Nanobody variants against a RelE family toxin

The target is the RelE family toxin of a Lachnospiraceae toxin-antitoxin system.

Target sequence: MEYSNFSYYLTDCAQNDLANIVEYIDRELCNRDAAISFIQHFEKEMENLCKFPNIGSRLNNIYLKRNDICKVTVKNYIVYYFVEKRKNMIVVVRIGHSLQNQDNLLK

Starting nanobody, numbered sequentially along the chain: QVQLVESGGGVVQPGRSLRLSCAASGFTIRIAALGWYRQAPGKQRELVASINTVLDFTYYADSVKGRFTISRDNSKNTMYLQMNSLKPEDTAVYYCAKARRLSDIGDPSVWGQGTQVTVSS

The predicted pose of the binder on its target:
């Protein structure tokens, strides 16, 4: 089976989401081991997504500006992204808790 | 594009101090694994100190523990290495680097051009 040759990129919003999640787990929940584990799982899942860019679920939300937003799950969090095939790139736009309102996060 | 630029090197006497700077552009150091490496003449490049900026987790090589301090200023997007009690064996070209992954400082993907530190009487 052939692996894809994609890379991934976090938008400024996604970078802030990632940092805020890690800081929350580490400092508010006082659980550094879980914060390290979340980082490791996030990076492994993004590498897996770069090998298999079609494994995520497509969002069917008619109120979004884009119809190509996909999601994958990392622990209790959802990574929202789109695939820029011409550049072999996964663009992560937001990262949010699985219980968060999707429309508010992606608006 | 991701870029790192070192400054602050020079020639100093043993026992003196220097502070190196590593200015970053093209990414935020707020969420990064960053390191200082050095390469002495005829030797392999070695990791001296590193920081995971999200967790504020630091590492120091045994040869520099207690003498060197890594730090950062997120508002200036700049990392620093404070080098105290310098010894002749600290003479090297010092490089800053950004790791490809937050979780693995041992896989640097971007390097600065280096700054020379020379410790001699």
């Amino acid at each position: 089976m052939e692996y894809s040759n994609f890379s991934y990129y976090l938008t400024d919003c996604a970078q802030n989401d990632l940092a805020n999640i890690v800081e929350y787990i580490d400092r508010e929940l006082c659980n550094r081991d879980a914060a390290i584990s979340f980082i490791q799982h996030f990076e492994k899942e993004m590498e897996n997504l770069c090998k298999f860019p079609n494994i995520g679920s497509r969002l069917n939300n008619i109120y979004l500006k884009r119809n190509d937003i996909c999601k994958v799950t990392v622990k209790n969090y959802i990574v929202y992204y789109f695939v820029e095939k011409r550049k072999n790139m996964i663009v992560v736009v937001r990262i949010g808790h699985s219980l968060q309102n999707q429309d508010n996060l992606l608006k | 594009q991701v870029q790192l630029v070192e400054s602050g090197g020079g020639v100093v006497q043993p026992g003196r101090s220097l502070r190196l700077s590593c200015a970053a552009s093209g990414f935020t150091i707020r969420i990064a694994a960053l390191g200082w490496y050095r390469q002495a003449p005829g030797k392999q490049r070695e990791l001296v100190a590193s920081i995971n900026t999200v967790l504020d987790f630091t590492y120091y090589a045994d040869s520099v523990k207690g003498r060197f301090t890594i730090s950062r200023d997120n508002s200036k997007n700049t990392m620093y290495l404070q080098m105290n009690s310098l010894k002749p064996e600290d003479t090297a070209v010092y490089y800053c680097a950004k790791a490809r992954r937050l979780s693995d400082i041992g896989d640097p993907s971007v390097w600065g051009q280096g700054t020379q530190v020379t410790v001699s009487s």

All structures and binding effects described here are computed predictions, not laboratory measurements.

The first mutant changes R to K at positions 30 and 101 of the nanobody. R30, in CDR1, hydrogen bonds to target N16 and N20, while R101, in CDR3, forms a salt bridge with target E47. Predicted binding is reduced, and the model cannot place the mutant reliably. Lysine keeps the positive charge, so at least one site may need the reach or hydrogen bonding of arginine's guanidinium group.

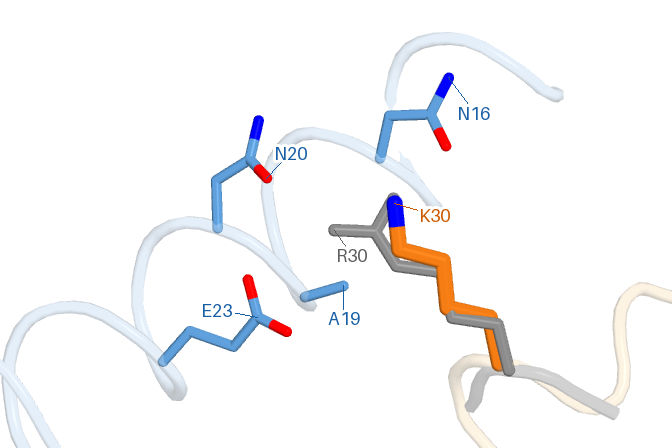
R to K at position 30, with the old side chain gray, the new one orange, and target N16, A19, N20 and E23 blue. Throughout, dashed lines are the polar contacts of just the one model drawn; a bond that most other predictions lack is treated as absent in the text.

Again from the starting design, F goes to H at position 27 in CDR1 and F to D at position 57 in CDR2. F27 has no stable target contact, and F57 only grazes target R32. This mutant ranks higher and becomes the best design so far. H27 brushes target Q15, and D57 stays at the fringe of R32. Nearby, binder T28 gains packing and a backbone hydrogen bond with Q15, while binder L55 leaves target I39. A better-seated CDR1 may be responsible, but neither change is tested alone.

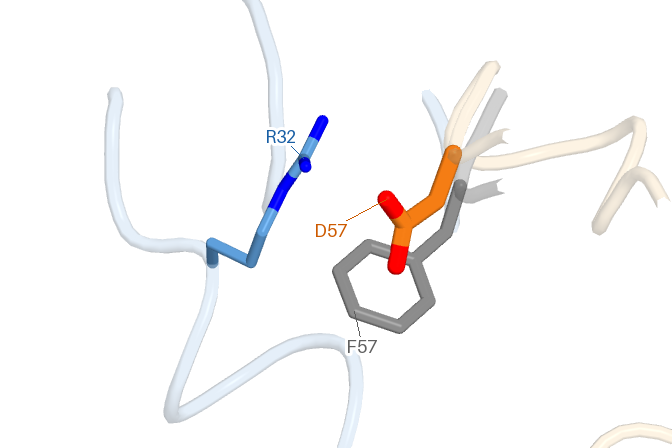
F to D at position 57, beside target R32.

With H27 and D57 in place, the next changes are H to N at position 27 and R to Y at position 30. H27 lightly touches target Q15. R30, besides its hydrogen bonds, here lies against target A19 and forms a salt bridge with E23. The modelled interaction gets weaker. N27 meets target Y9, and Y30 rests on Q15 and N16 with none of the arginine's polar bonds, a plausible source of the loss.

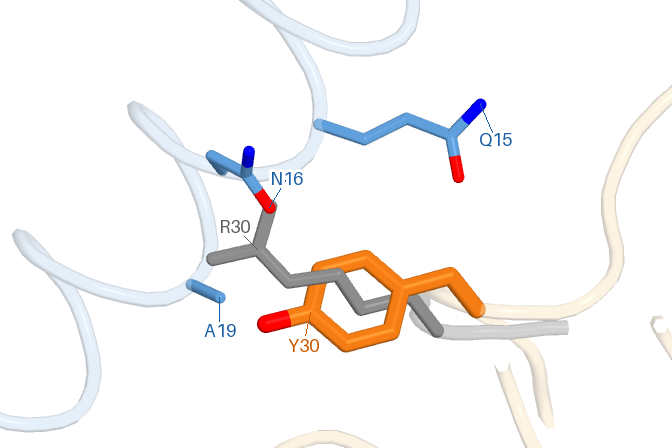
R to Y at position 30 near target Q15, N16 and A19, with the old binder superimposed on the new pose.

Another mutant takes R to T at position 30 and R to H at position 101. R30 bonds to target N16, N20 and E23, and R101 lies along target E43 while pairing with E47. By the model, it is far less likely to bind, and no dependable binding geometry emerges. Both replacements are shorter and largely uncharged, which probably leaves E23 and E47 without partners.

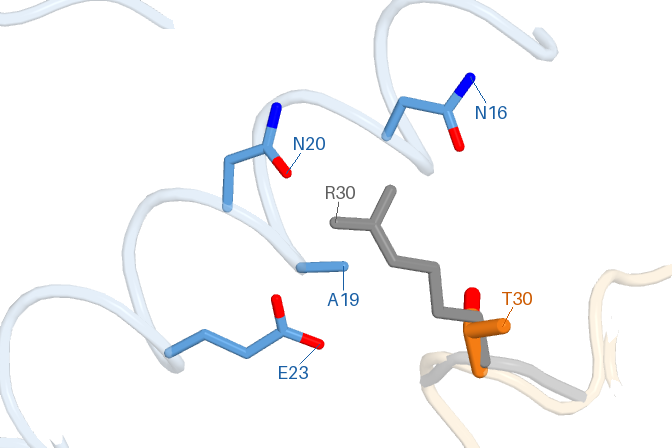
R to T at position 30, overlaid on the earlier pose with target N16, A19, N20 and E23.

R to N at position 30 is then combined with T to Q at position 53 in CDR2. R30 reaches target N16, A19, N20 and E23, whereas T53 makes no lasting contact. Predicted binding falls sharply, and the placement of the nanobody becomes uncertain. Asparagine can hydrogen bond but is neutral and probably too short to span that stretch of helix. An effect of Q53 cannot be excluded.

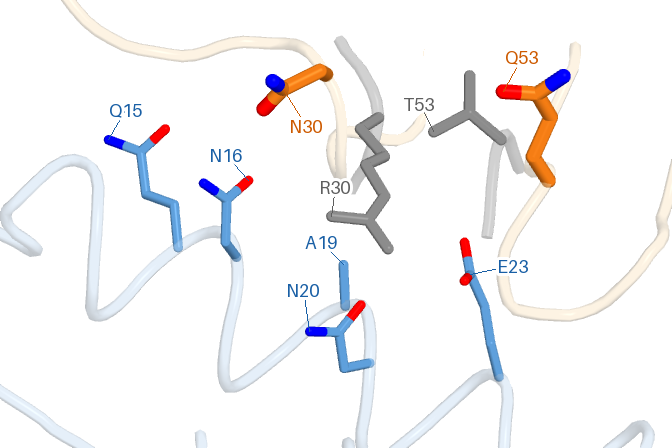
R to N at position 30 and T to Q at position 53, overlaid on the earlier pose with target Q15, N16, A19, N20 and E23.

The next pair is R to K at position 30 and L to R at position 55. R30 bonds to target N16, N20 and E23. L55, in CDR2, sits against target D26 and I36 and has a backbone hydrogen bond to R32. The mutant ranks far lower, with no convincing docked arrangement. Beyond any cost of K30, R55 would bring a positive charge close to both target R32 and the nonpolar I36.

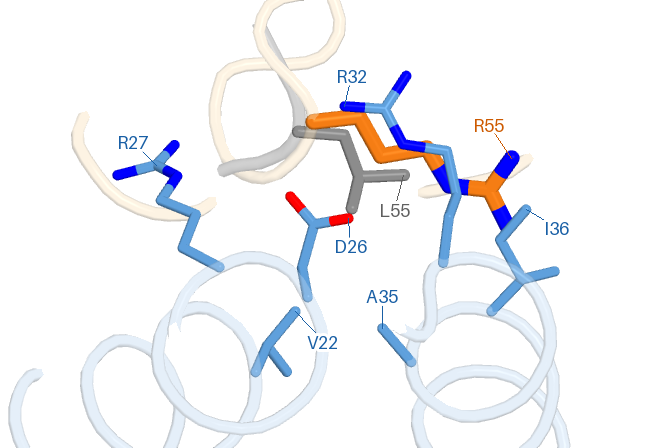
L to R at position 55, overlaid on the earlier pose among target V22, D26, R27, R32, A35 and I36.

A single change follows in CDR2, V to N at position 54. The valine contacts target V22 and E23 and makes a backbone hydrogen bond to target R27. Predicted binding is essentially unchanged, and V54 is retained. N54 keeps only the V22 contact, which suggests that this site has some tolerance for a small polar side chain.

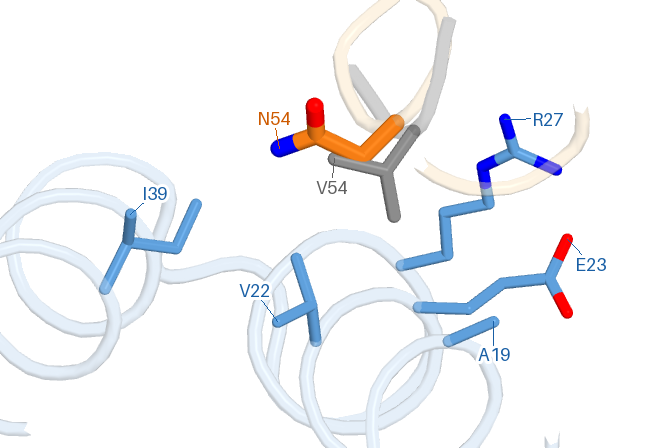
V to N at position 54, with target A19, V22, E23, R27 and I39.

Its neighbour is changed next, L to D at position 55, replacing the side chain that rests on target D26 and I36. This is predicted to be very harmful, and the model finds no pose it trusts. Aspartate removes nonpolar surface and would put a negative charge beside D26, so lost packing and repulsion are both likely causes.

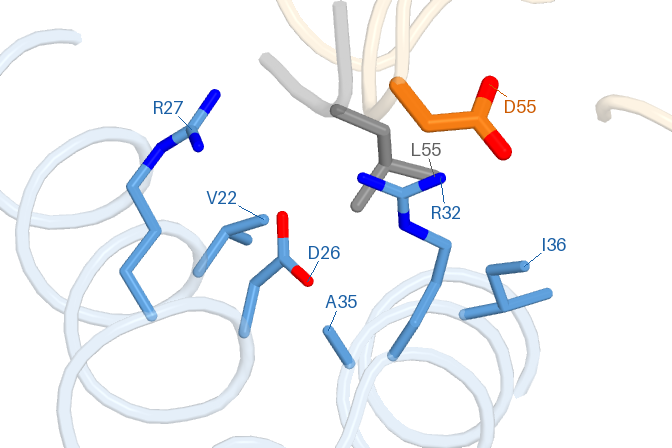
L to D at position 55, with target V22, D26, R27, R32, A35 and I36.

R to Y at position 30 now accompanies V to H at position 54. Both old residues meet target E23, with R30 also bonding to N16 and N20 and V54 touching V22. The modelled interaction gets much weaker, and the complex is too uncertain for contacts to be read. Losing the arginine's bonds probably matters, and a histidine ring may also fit poorly in the valine's place.

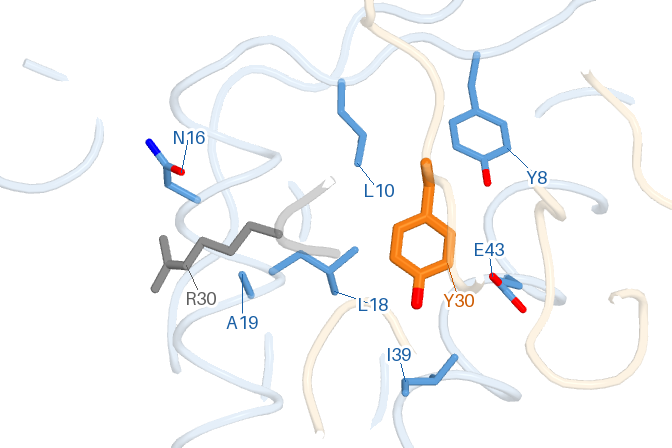
R to Y at position 30, overlaid on the earlier pose, with target residues including N16, L18 and A19.

R to L at position 30 is made alone, replacing the residue that bonds to target N16, N20 and E23 and covers A19. The mutant ranks lower. L30 only skims target Q15 and N16. With nothing else altered, this supports the inference that arginine's charged, hydrogen-bonding tip does work that a nonpolar side chain cannot.

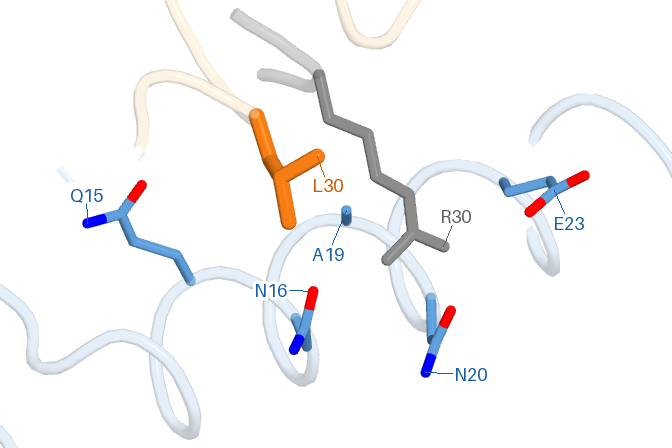
R to L at position 30, with target Q15, N16, A19, N20 and E23.

In CDR3, the next change is S to L at position 103. The serine has both side-chain and backbone hydrogen bonds with target E43. Predicted binding is greatly improved, making this the best design so far. L103 gives up those bonds and settles against target I39 and Q40, while binder V54 gains contact with target A19. Surface hydrogen bonds compete with water, so covering the nonpolar I39 is probably worth more than the serine's bonds.

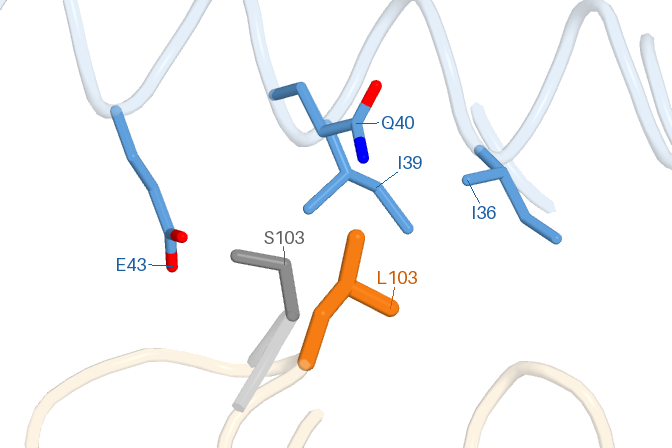
S to L at position 103, with target I36, I39, Q40 and E43.

With L103 carried forward, I goes to L at position 31 in CDR1, where the isoleucine lies against target L18 and A19. The model finds this mutant less likely to bind. L31 touches the same residues, but CDR2 contacts shift. Binder V54 loses target A19 and E23, L55 trades target D26 for R32 and I36, and D56 gains a salt bridge to target R27. The two side chains are isomers, so their shape may influence how the adjoining loop sits.

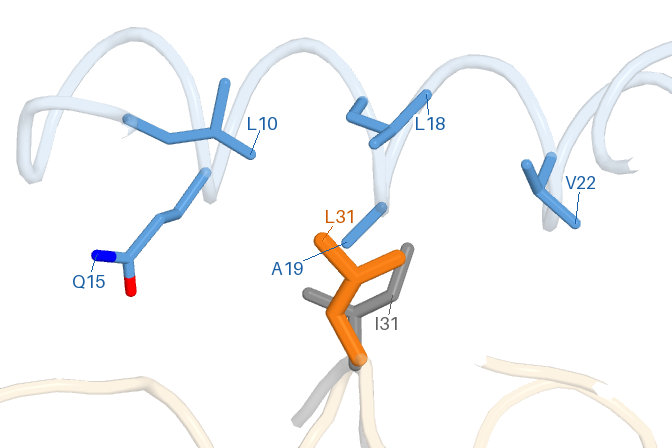
I to L at position 31, with target L10, Q15, L18, A19 and V22.

Two aromatic residues enter together, T to Y at position 28 and L to F at position 103. T28 has packing and a backbone hydrogen bond with target Q15, and L103 covers target I39 and Q40. Predicted binding is greatly reduced. Y28 keeps the Q15 contacts and adds target D12 and N16, while F103 touches I36 and I39. However, binder V54 loses target A19 and E23, and L55 loses D26. Either ring may push CDR2 out of position, despite making contacts of its own.

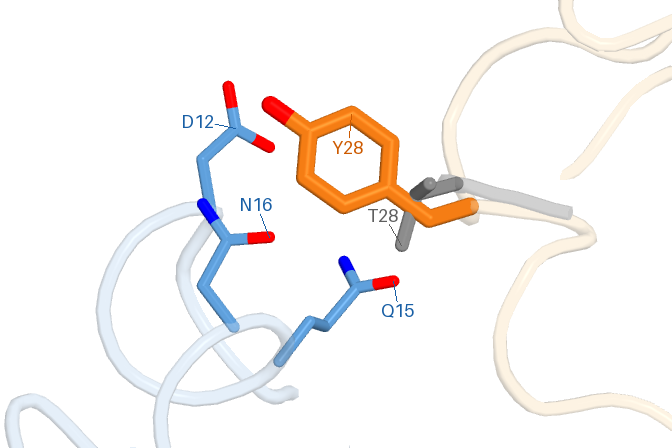
T to Y at position 28, with target D12, Q15 and N16.

The next mutant has L to F at position 55 and L to M at position 102 in CDR3. L55 contacts target D26 and L102 target I39, with backbone hydrogen bonds to R32 and E43 respectively. The pair is predicted to be harmless but no better, and is not kept. F55 spreads over target D26, R32, A35 and I36 without the backbone bond, and M102 reaches L18, I39, F42 and E43. CDR1 also gains contacts, but binder V54 loses its packing on target A19, V22 and E23, so gains and losses may cancel.

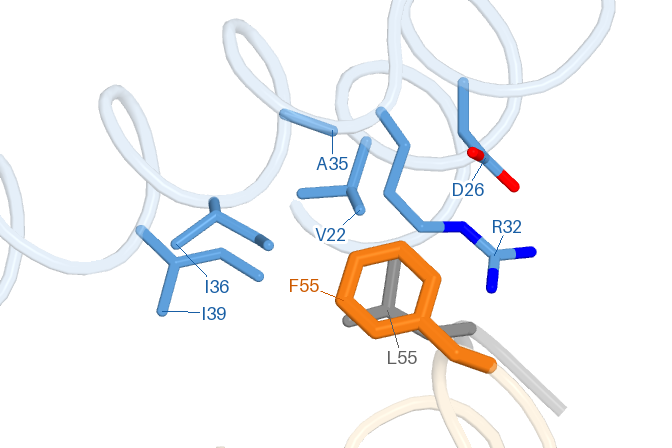
L to F at position 55, with target V22, D26, R32, A35, I36 and I39.

I to Q at position 31 puts an amide where isoleucine meets target L18 and A19. This mutant ranks much lower. Q31 touches target Q15 and A19 but no longer L18. Among other shifts, binder H27 loses Q15 and V54 again loses A19 and E23. A flexible polar side chain probably suits this nonpolar patch poorly.

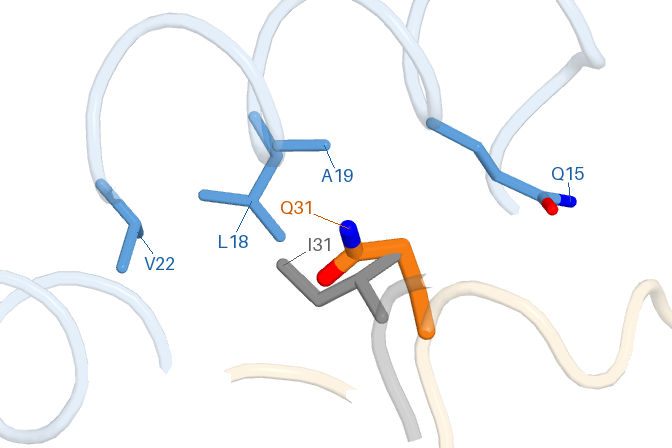
I to Q at position 31, with target Q15, L18, A19 and V22.

Also in CDR1, H to F at position 27 restores the starting residue, alongside A to L at position 33. H27 by now rests on target Q15, and A33 has no consistent target contact. The modelled interaction gets stronger, and both changes join the best design so far. F27 only grazes Q15, L33 makes no stable contact, and binder R30 regains a hydrogen bond to target N16 that comes and goes between variants. These contacts explain little, though either change might steady the loop from within.

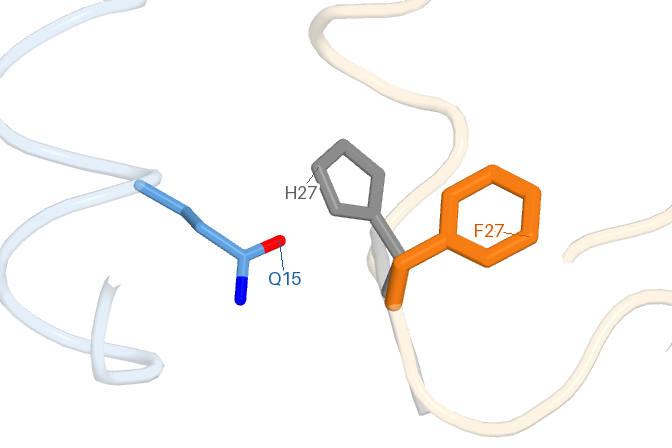
H to F at position 27, beside target Q15.

On that background come I to F at position 31 and L to Y at position 55. I31 lies on target L18 and A19, and L55 contacts D26 with a backbone bond to R32. By the model, binding is much less likely, and no reliable pose is found. Since a ring at 55 was tolerated in an earlier pair, crowding by F31 is a reasonable suspect, although the tyrosine hydroxyl could also contribute.

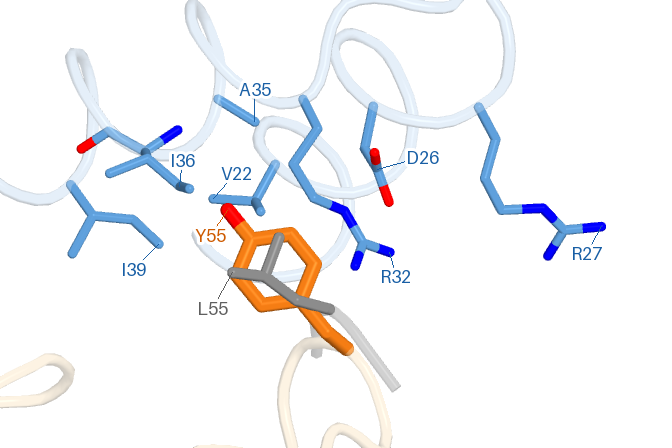
L to Y at position 55, with target V22, D26, R27, R32, A35, I36 and I39.

R to Y at position 30 is next paired with V to T at position 54. R30 bonds to target N16, N20 and E23, and V54 fits against A19, V22 and E23. Predicted binding drops steeply. Y30 lies along N16, A19 and E23 without hydrogen bonds or a salt bridge. T54 keeps the backbone bond to target R27 but packs only against V22. The lost polar bonds and thinner packing probably both count.

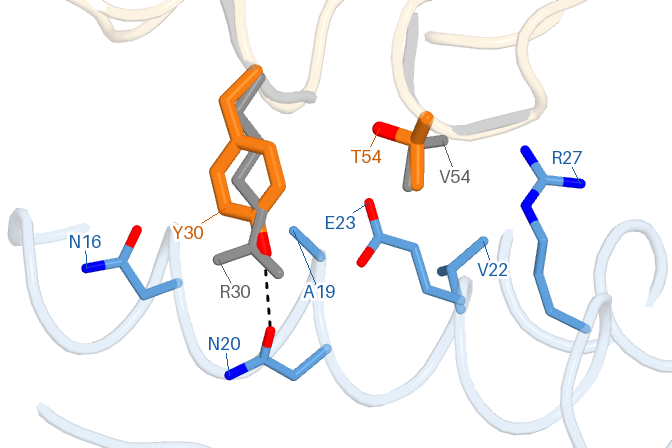
R to Y at position 30 and V to T at position 54, with target N16, A19, N20, V22, E23 and R27.

The same sites, which both contact target A19 and E23, then receive R to G at position 30 and V to L at position 54. Together these are predicted to be strongly harmful. G30 has no persistent contact, although L54 reaches target L18, A19, V22 and I39 and binder D57 gains a salt bridge to target R32. Binder T28 loses its bond to Q15, and L55 moves from D26 to I39. The added contacts apparently cannot offset these losses, and glycine may also loosen CDR1.

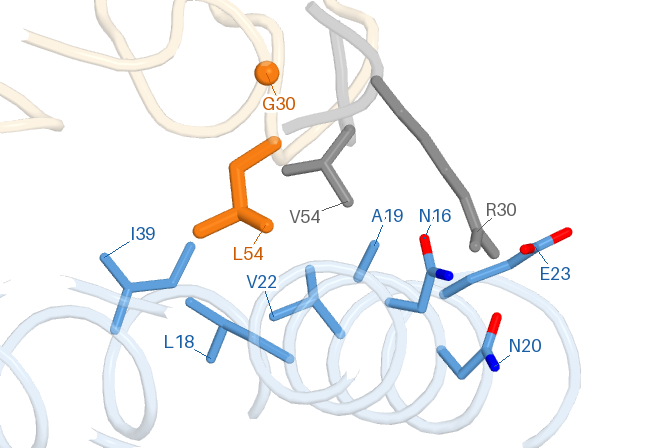
V to L at position 54 and R to G at position 30, with target N16, L18, A19, N20, V22, E23 and I39.

The best design overall differs from the start by A to L at position 33, F to D at position 57 and S to L at position 103. It ranks far higher than the start, and its interface is predicted with confidence.

Final sequence: QVQLVESGGGVVQPGRSLRLSCAASGFTIRIALLGWYRQAPGKQRELVASINTVLDDTYYADSVKGRFTISRDNSKNTMYLQMNSLKPEDTAVYYCAKARRLLDIGDPSVWGQGTQVTVSS

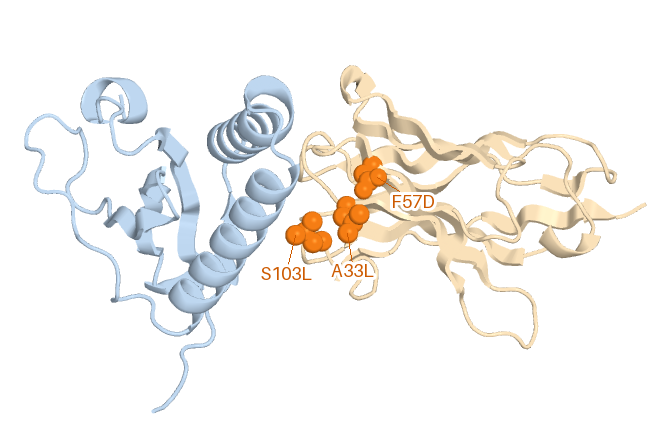
The whole final complex, with the target pale blue, the binder pale orange and side chains that differ from the start as orange spheres.

The predictions favor a binder that covers the target's helical surface around L18, A19, V22 and I39 with aliphatic side chains and meets the nearby glutamates with arginine. In CDR1, that means R30 for target N16, N20 and E23, isoleucine at 31 for L18 and A19, and T28 against Q15. In CDR2, V54 and L55 supply packing and backbone hydrogen bonds to target R27 and R32. There is some latitude here, since N54 is tolerated, as is F55 together with M102.

In CDR3, the model favors leucine at 103 against target I39 and Q40, the only change predicted to help on its own. L102 covers I39 and bonds through the backbone to E43, and R101 pairs with E47, although it was only ever changed together with R30. L33 and D57 belong to the preferred design, but their separate contributions are unknown.

The predictions argue against replacing R30, putting leucine or glutamine at 31, and placing a charge at 55. Paired aromatics at 28 and 103, or at 31 and 55, also rank poorly. A larger side chain can add contacts locally while the rest of the interface loses them, so each change is best judged across all three loops.